Designing a minibinder against FolD

The target is the bacterial bifunctional protein FolD.

Target sequence: MITKIIDGRKIAKEITESLKTKVEDFIQKNRITPELAVIIVGEDPASLFYVKMIGKTCEKVSINFKEHNLSKETSPEELLKLINNLNKDKKISGIIVQVPLPKHINQDQIQEVVNPSKDVDCFNPINMGRLALGKPEFLPCTPYAVYELIKRENIEVEGKHTVIIGRSNIVGRPMALILLQKKEHANATITVCHSLTKDLIYFTRQADILIAAVGKPEIIKRDMVKEGAIIIDVGTNEVGGKLVGDVAYDEVLGKVSLVTPVPGGVGPITNVMLMQNTLKAAEKLVN

Starting binder: MKRKFLNDLEGYNIDELVDEMREFLEDDFGLHFSDKDLRFMLYYLADNDEGENWYDDIEEIFD

Predicted complex (target, then binder):
């Protein structure tokens, strides 16, 4: 069969353009610009890069962006005070506390203080709990990107068997909860596999939709998937100087109906979904 | 103003790109990143190619 390659960059561009229009309409209607506050404690270089890239994405969609740079010696009390001030500030739509935090600051305690209605990256356990109850405030950005890809590619999930490989709190667990919801584009039958799953192939061969989120290069091979399956590869790995996913991409071509590449599949969409959550947060604040 | 992107290059090698990025950051900005951080930056840029190249992205971020 001819495998369709899902173009994640094209999907991300479409979402970005649509979102810019929605944000600008929101601003015109409410005279309020959504604002994302990001707190960085210390000078971790990867964190600085990521925060700057978030700022560029905010610019593309007309969302205000404000960095709060604190020294690595900042006390937990000072950080909590800043978070509480941002929680109360009606101009702030979303709050991110960038991890990692210095060792003297308890990350879990800090994330629990962020107002759940401004927790746009879903680090507060209350938002995971709301998702588990089928009434999410926000969706974590990576599984949200997969969900959006499913919708935009018109992938039928209801009545289909979705197999998720990986059970992390940032991808696998929330992905299962999103697809279990009693709603359009959900109502899936879910199997979640992980490193202790015996006979992994037994489950992967049953998948109408296979979501790979393991972080192991090309671990999902041609003989592990069924004819006509839909493959969504969340992983990013390296082999021989090349970027690869968790799926042996070249091996599944001609056997599967749809596949996401790495790079250019899920990743580009993930980076935009934070903006969608930030707009949602702003919309709820004015209601 | 055309430059290379990971998704536009046949035969790219991540290790070579890491070395190029390290040299650029050190020479032009005086910044020193670990191997792990450089790879994270390259992975991110490879996914988020919107017609820009990574030299321009780095300049916008750290300039």

All structures and binding effects here are computed, not measured.

Round 1 makes Y12M+N13T in the starting binder, our first template. Loop residue Tyr12 hydrogen-bonds with target Lys242 and Leu243, while its neighbour Asn13 grazes target Gly240 and Gly241. The result is a predicted loss. Thr13 rests against target Gly241, but Met12 finds no stable partner, suggesting that the tyrosine anchors this loop.

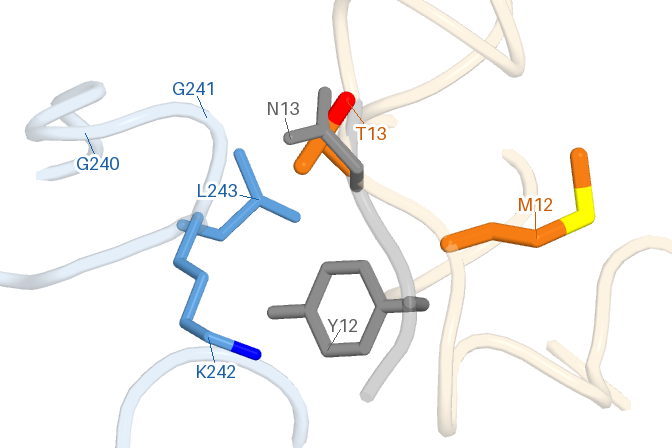
Y12M+N13T beside target Gly240 through Leu243, with old side chains gray, new ones orange and target residues blue. Only one of the repeated predictions is pictured each time, with dashes for its possible hydrogen bonds; the discussion ignores those that don't recur across predictions.

Round 2 tries Y12E+Y44R, replacing that loop tyrosine and helix 2's Tyr44, which contacts target Phe49, Tyr50, Met53 and Asn271. The modelled interaction gets weaker. Glu12 only skims target Gly241, and Arg44 loses target Asn271. Lost loop bonds and a charge in a largely hydrophobic patch may both contribute.

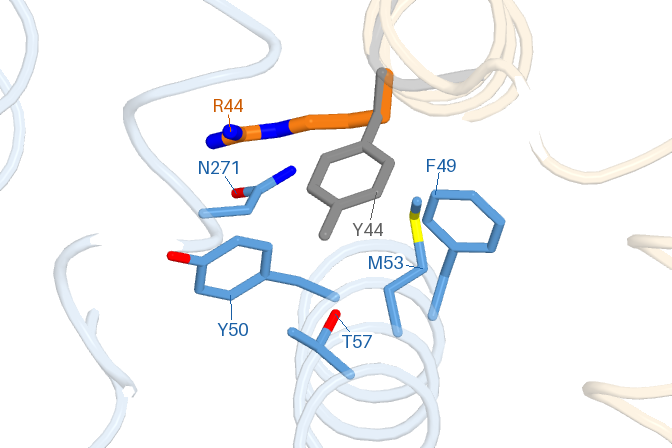
Y44R among target Phe49, Tyr50, Met53 and Asn271.

Round 3 tests N48A+E60D. Binder Asn48 brushes target Pro268, and Glu60, in helix 3, forms a salt bridge with target Lys56. Predicted binding is about the same, so the template stays. Ala48 grazes target Arg9, and the shorter Asp60 loses the bridge, which appears dispensable.

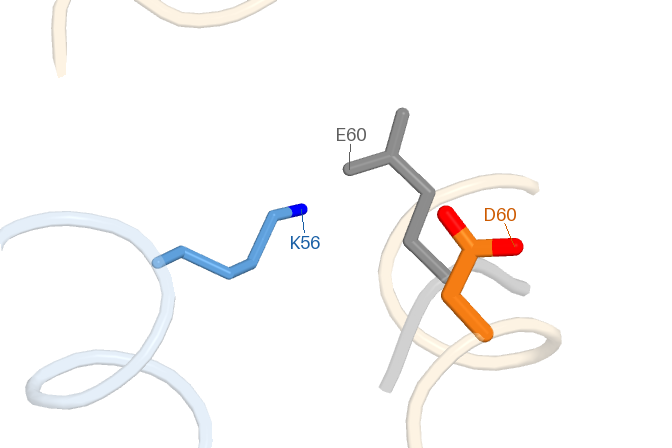
E60D beside target Lys56.

Round 4 introduces E50D+D57I. The binder's loop Glu50 and helix 3 Asp57 form salt bridges with target Lys60 and Lys56, respectively. The pair is predicted to strengthen binding and enters the template. Asp50 has no lasting contact, while Ile57 meets target Met53. Hydrophobic contact plausibly outweighs the lost bridges, though neither mutation is tested alone.

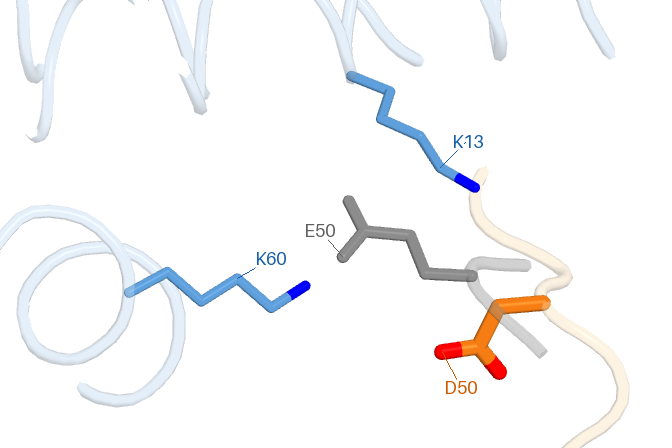
E50D with target Lys13 and Lys60.

Round 5 makes D37F+Y43R in helix 2. Asp37 sits near the like-charged target Asp44; Tyr43 touches target Thr236 and Leu243 and hydrogen-bonds to Glu238. The design scores level with the template and is set aside. Phe37 reaches target Pro45, Ala46 and Phe49, and Arg43 pairs with target Glu238, but contacts lost elsewhere may cancel any benefit.

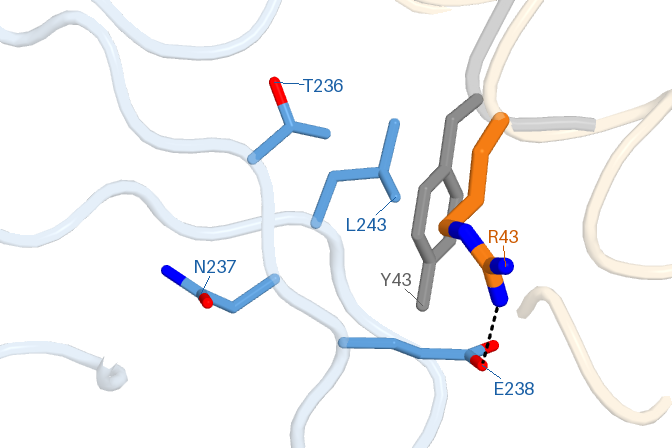
Y43R near target Thr236, Glu238 and Leu243.

Round 6, D37W+M41F, changes Asp37 again along with helix 2's Met41, which lies against target Phe49. A large predicted loss follows. The binder cannot be placed reliably, so contacts offer no explanation.

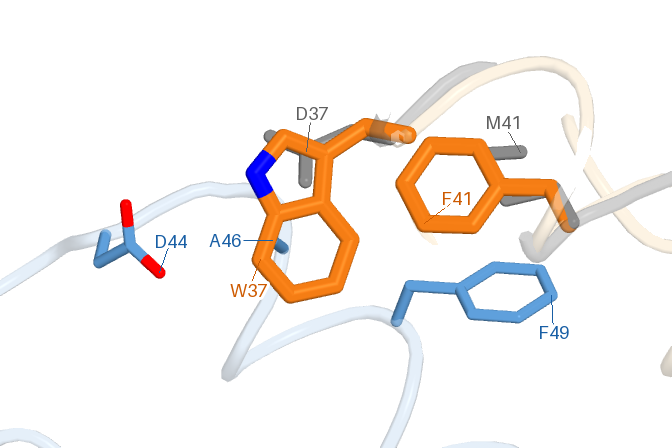
D37W+M41F with target Asp44, Ala46 and Phe49.

Round 7 brings H32W+Y44M. Binder loop residue His32 has no stable partner, while Tyr44 sits in its hydrophobic patch and, in this template, hydrogen-bonds to target Asn271. The variant is predicted to bind more weakly. Trp32 remains unengaged; Met44 keeps target Phe49, Tyr50 and Met53 but loses Asn271. Hydrophobicity alone may not be enough here.

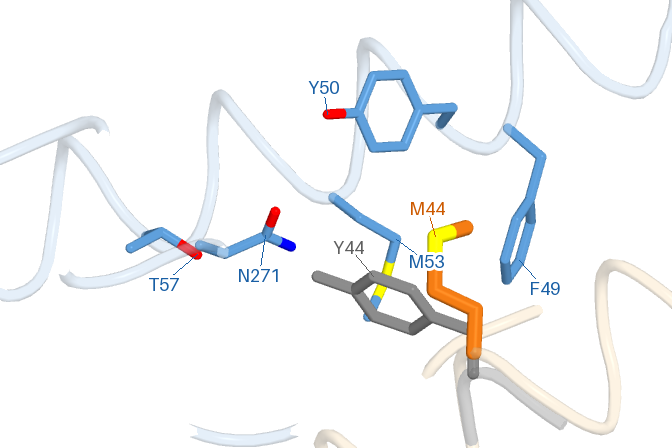
Y44M among target Phe49, Tyr50, Met53 and Asn271.

Round 8 combines Y12L+Y44M. Binder Tyr12 now only skims target Gly241, and Tyr44 sits as before. This design scores below the template. Leu12 stays peripheral, and Met44 again misses target Asn271, making the shared Y44M the likelier cause.

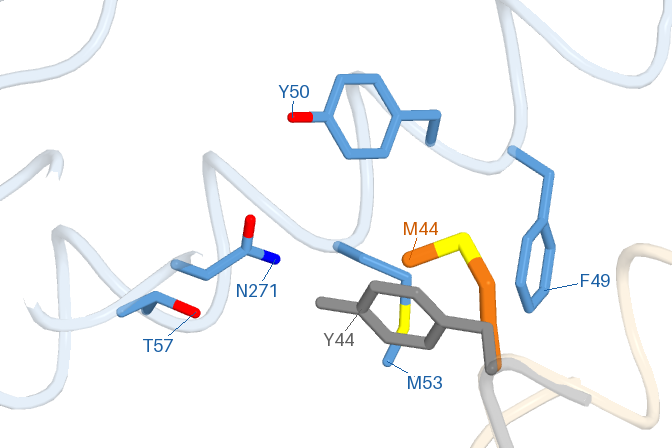
Y44M with target Phe49, Tyr50, Met53 and Asn271.

Round 9 tries D37W+Y44F, removing the charge near target Asp44 and the hydroxyl near target Asn271. The modelled interaction gets much weaker. Trp37 touches target Ala46, and Phe44 keeps the tyrosine's neighbours without its hydrogen bond. That bond may matter, but D37W also features in round 6's large loss, so its bulk is suspect too.

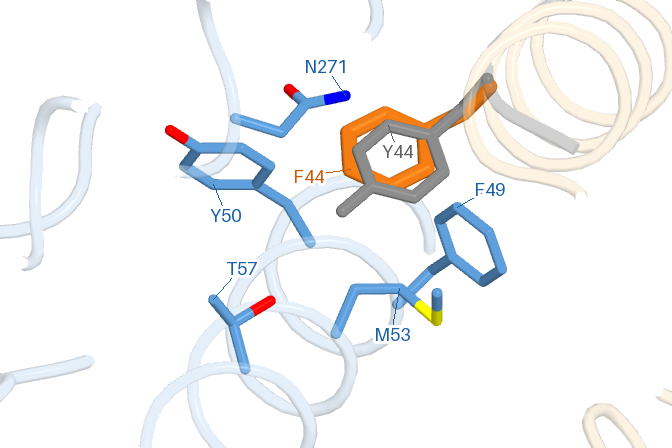
Y44F among target Phe49, Tyr50, Met53 and Asn271.

Round 10 tests R39K+Y43N in helix 2. Both original residues engage target Glu238, Arg39 through a salt bridge and Tyr43 through a hydrogen bond. Predicted binding hardly moves, and the template stands. Lys39 only grazes that glutamate, while Asn43 retains target Leu243. These polar links apparently add little, perhaps because water competes for them.

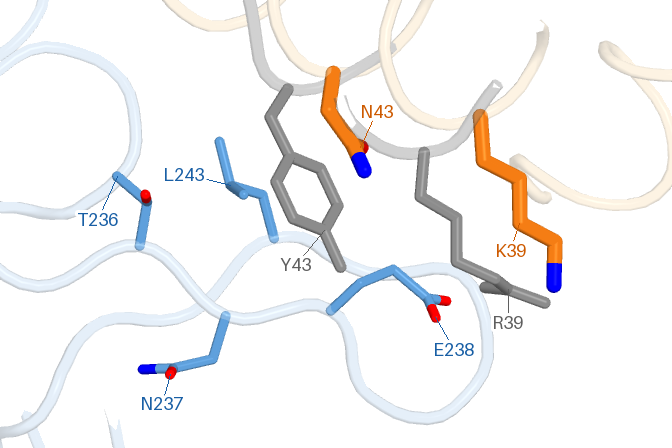
R39K+Y43N near target Thr236, Glu238 and Leu243.

Round 11 makes I14M+A46R. Helix 1's Ile14 contacts target Glu238, Gly241, Lys242 and Leu243, and helix 2's Ala46 contacts target Pro263 and Arg9. There is no clear predicted change, and neither mutation is kept. Met14 loses some packing, but the backbone hydrogen bonds to target Gly241 and Arg9 survive, which may explain the tolerance.

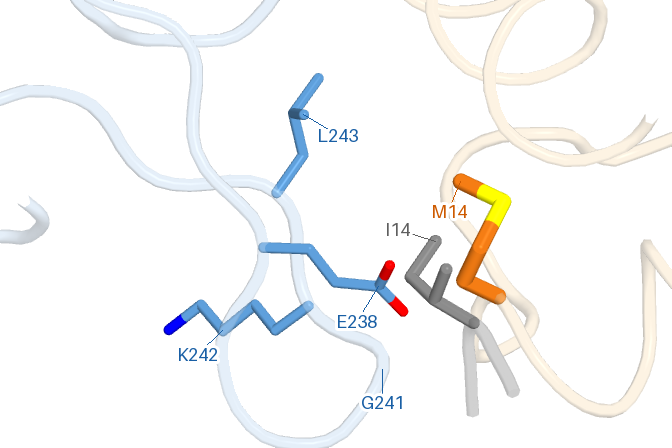
I14M beside target Glu238, Gly241, Lys242 and Leu243.

Round 12 introduces D49F+I61T. Binder loop residue Asp49 brushes target Arg9, and helix 3's Ile61 rests on target Phe49, Lys52 and Met53. The mutations are predicted to weaken binding. The new phenylalanine reaches target Met53 and bonds to Arg9 through its backbone, while Thr61 loses target Phe49. Either that lost contact or a disturbed loop could be responsible.

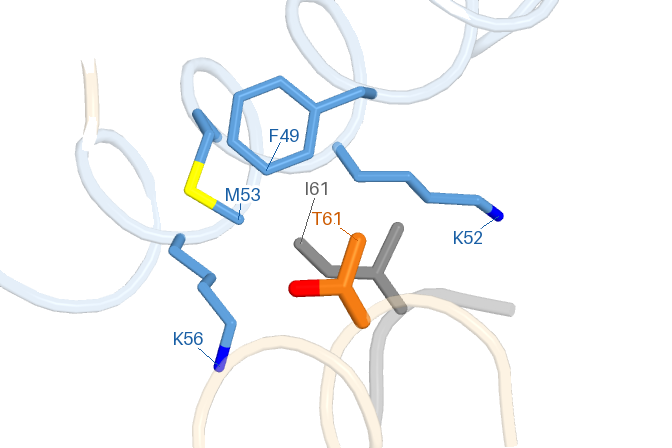
I61T with target Phe49, Lys52, Met53 and Lys56.

Round 13 tries L45M+I58G. Helix 2's Leu45 leans on target Phe49, which helix 3's Ile58 touches lightly. The design scores far below the template. Met45 scarcely reaches the ring, and Gly58 loses it. Poorer packing is a likely cause, and glycine may also destabilize the helix.

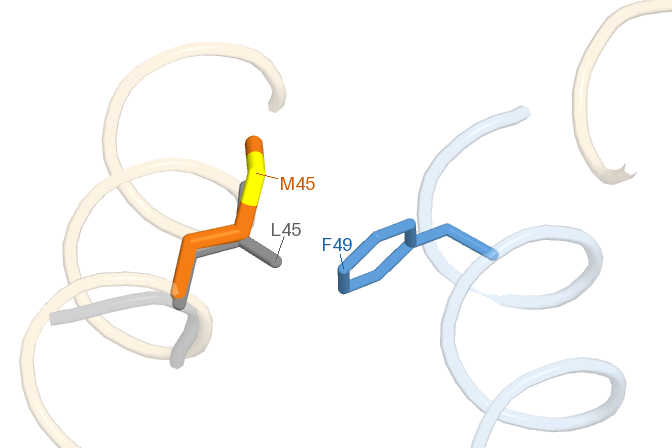
L45M beside target Phe49.

Round 14, D37S+A46I, revisits binder Asp37, near target Asp44, and binder Ala46, against target Pro263. The outcome is a predicted gain, and this becomes the template. Ser37 touches target Pro45; Ile46 keeps the alanine's contacts and adds target Leu243. Relieved repulsion and extra hydrophobic contact may both help, although earlier pairs that replace Asp37 with aromatics bring no gain.

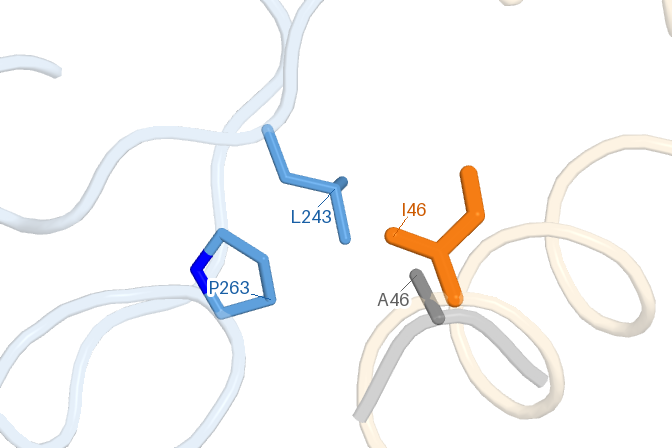
A46I with target Leu243 and Pro263.

Round 15 tests M41I+I61T, where both original residues contact target Phe49. The variant is predicted to bind more tightly and takes over as template. Ile41 and Thr61 both touch that ring, though Thr61 gives up target Met53. Since I61T also appears in round 12's loss, the benefit may come from Ile41 or depend on the changed surroundings.

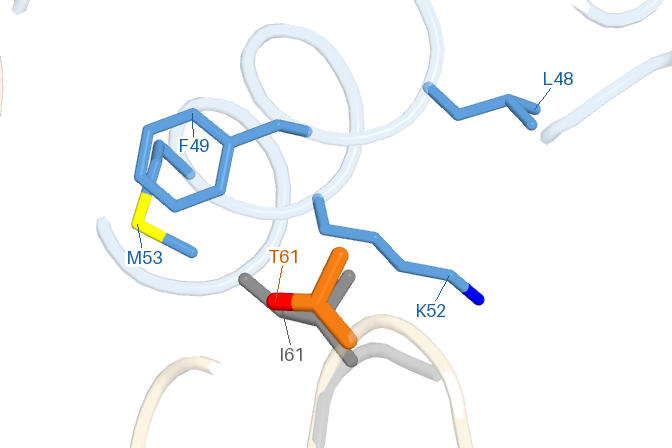
I61T near target Leu48, Phe49, Lys52 and Met53.

Round 16 makes Y43I+F62Y. Binder Tyr43 contacts target Glu238 and Leu243, and helix 3's Phe62 now meets target Pro45. The modelled interaction is essentially unchanged, so the template stays. Ile43 keeps only target Leu243, while Tyr62 hydrogen-bonds to the proline's backbone, possibly an even trade.

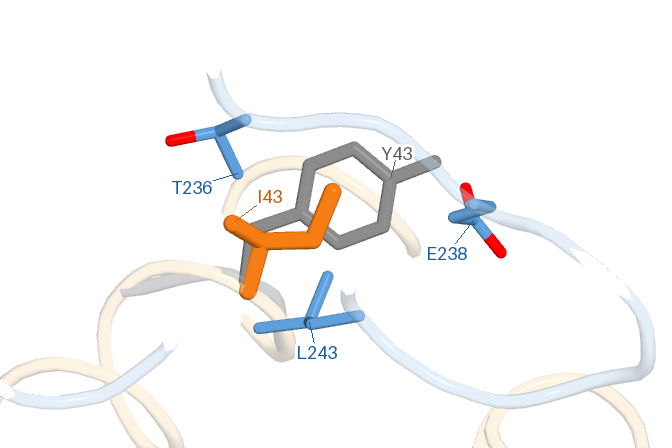
Y43I near target Thr236, Glu238 and Leu243.

The best design comes from round 15, carries D37S+M41I+A46I+E50D+D57I+I61T, and is predicted to bind far more tightly than the start.

Final binder: MKRKFLNDLEGYNIDELVDEMREFLEDDFGLHFSDKSLRFILYYLIDNDDGENWYDIIEETFD

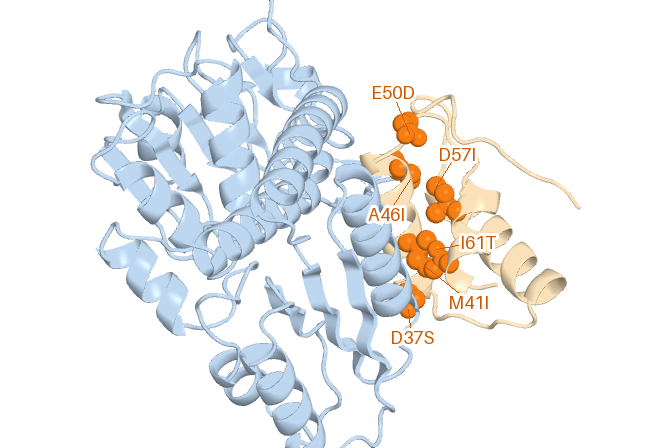
The final complex, with the target pale blue, the binder pale orange and mutated side chains as orange spheres.

The predictions favor a binder that covers target Phe49, Tyr50 and Met53 with mostly hydrophobic side chains. On the binder, that means leucine at 45, isoleucine at 41, 57 and 58, and tyrosine at 44, whose hydroxyl can reach target Asn271. They also favor a small neutral residue at binder position 37, isoleucine at 46 against target Leu243 and Pro263, and probably tyrosine at 12. Backbone hydrogen bonds to target Arg9 and Gly241 remain part of the interface, whereas salt bridges to target Lys56, Lys60 and Glu238 seem optional and binder position 43 accepts varied side chains.

The changes to avoid in the binder are tryptophan at 37, replacing Tyr44, and thinning the packing at 45 and 58. Because the mutations come in pairs, each single-position preference remains an inference.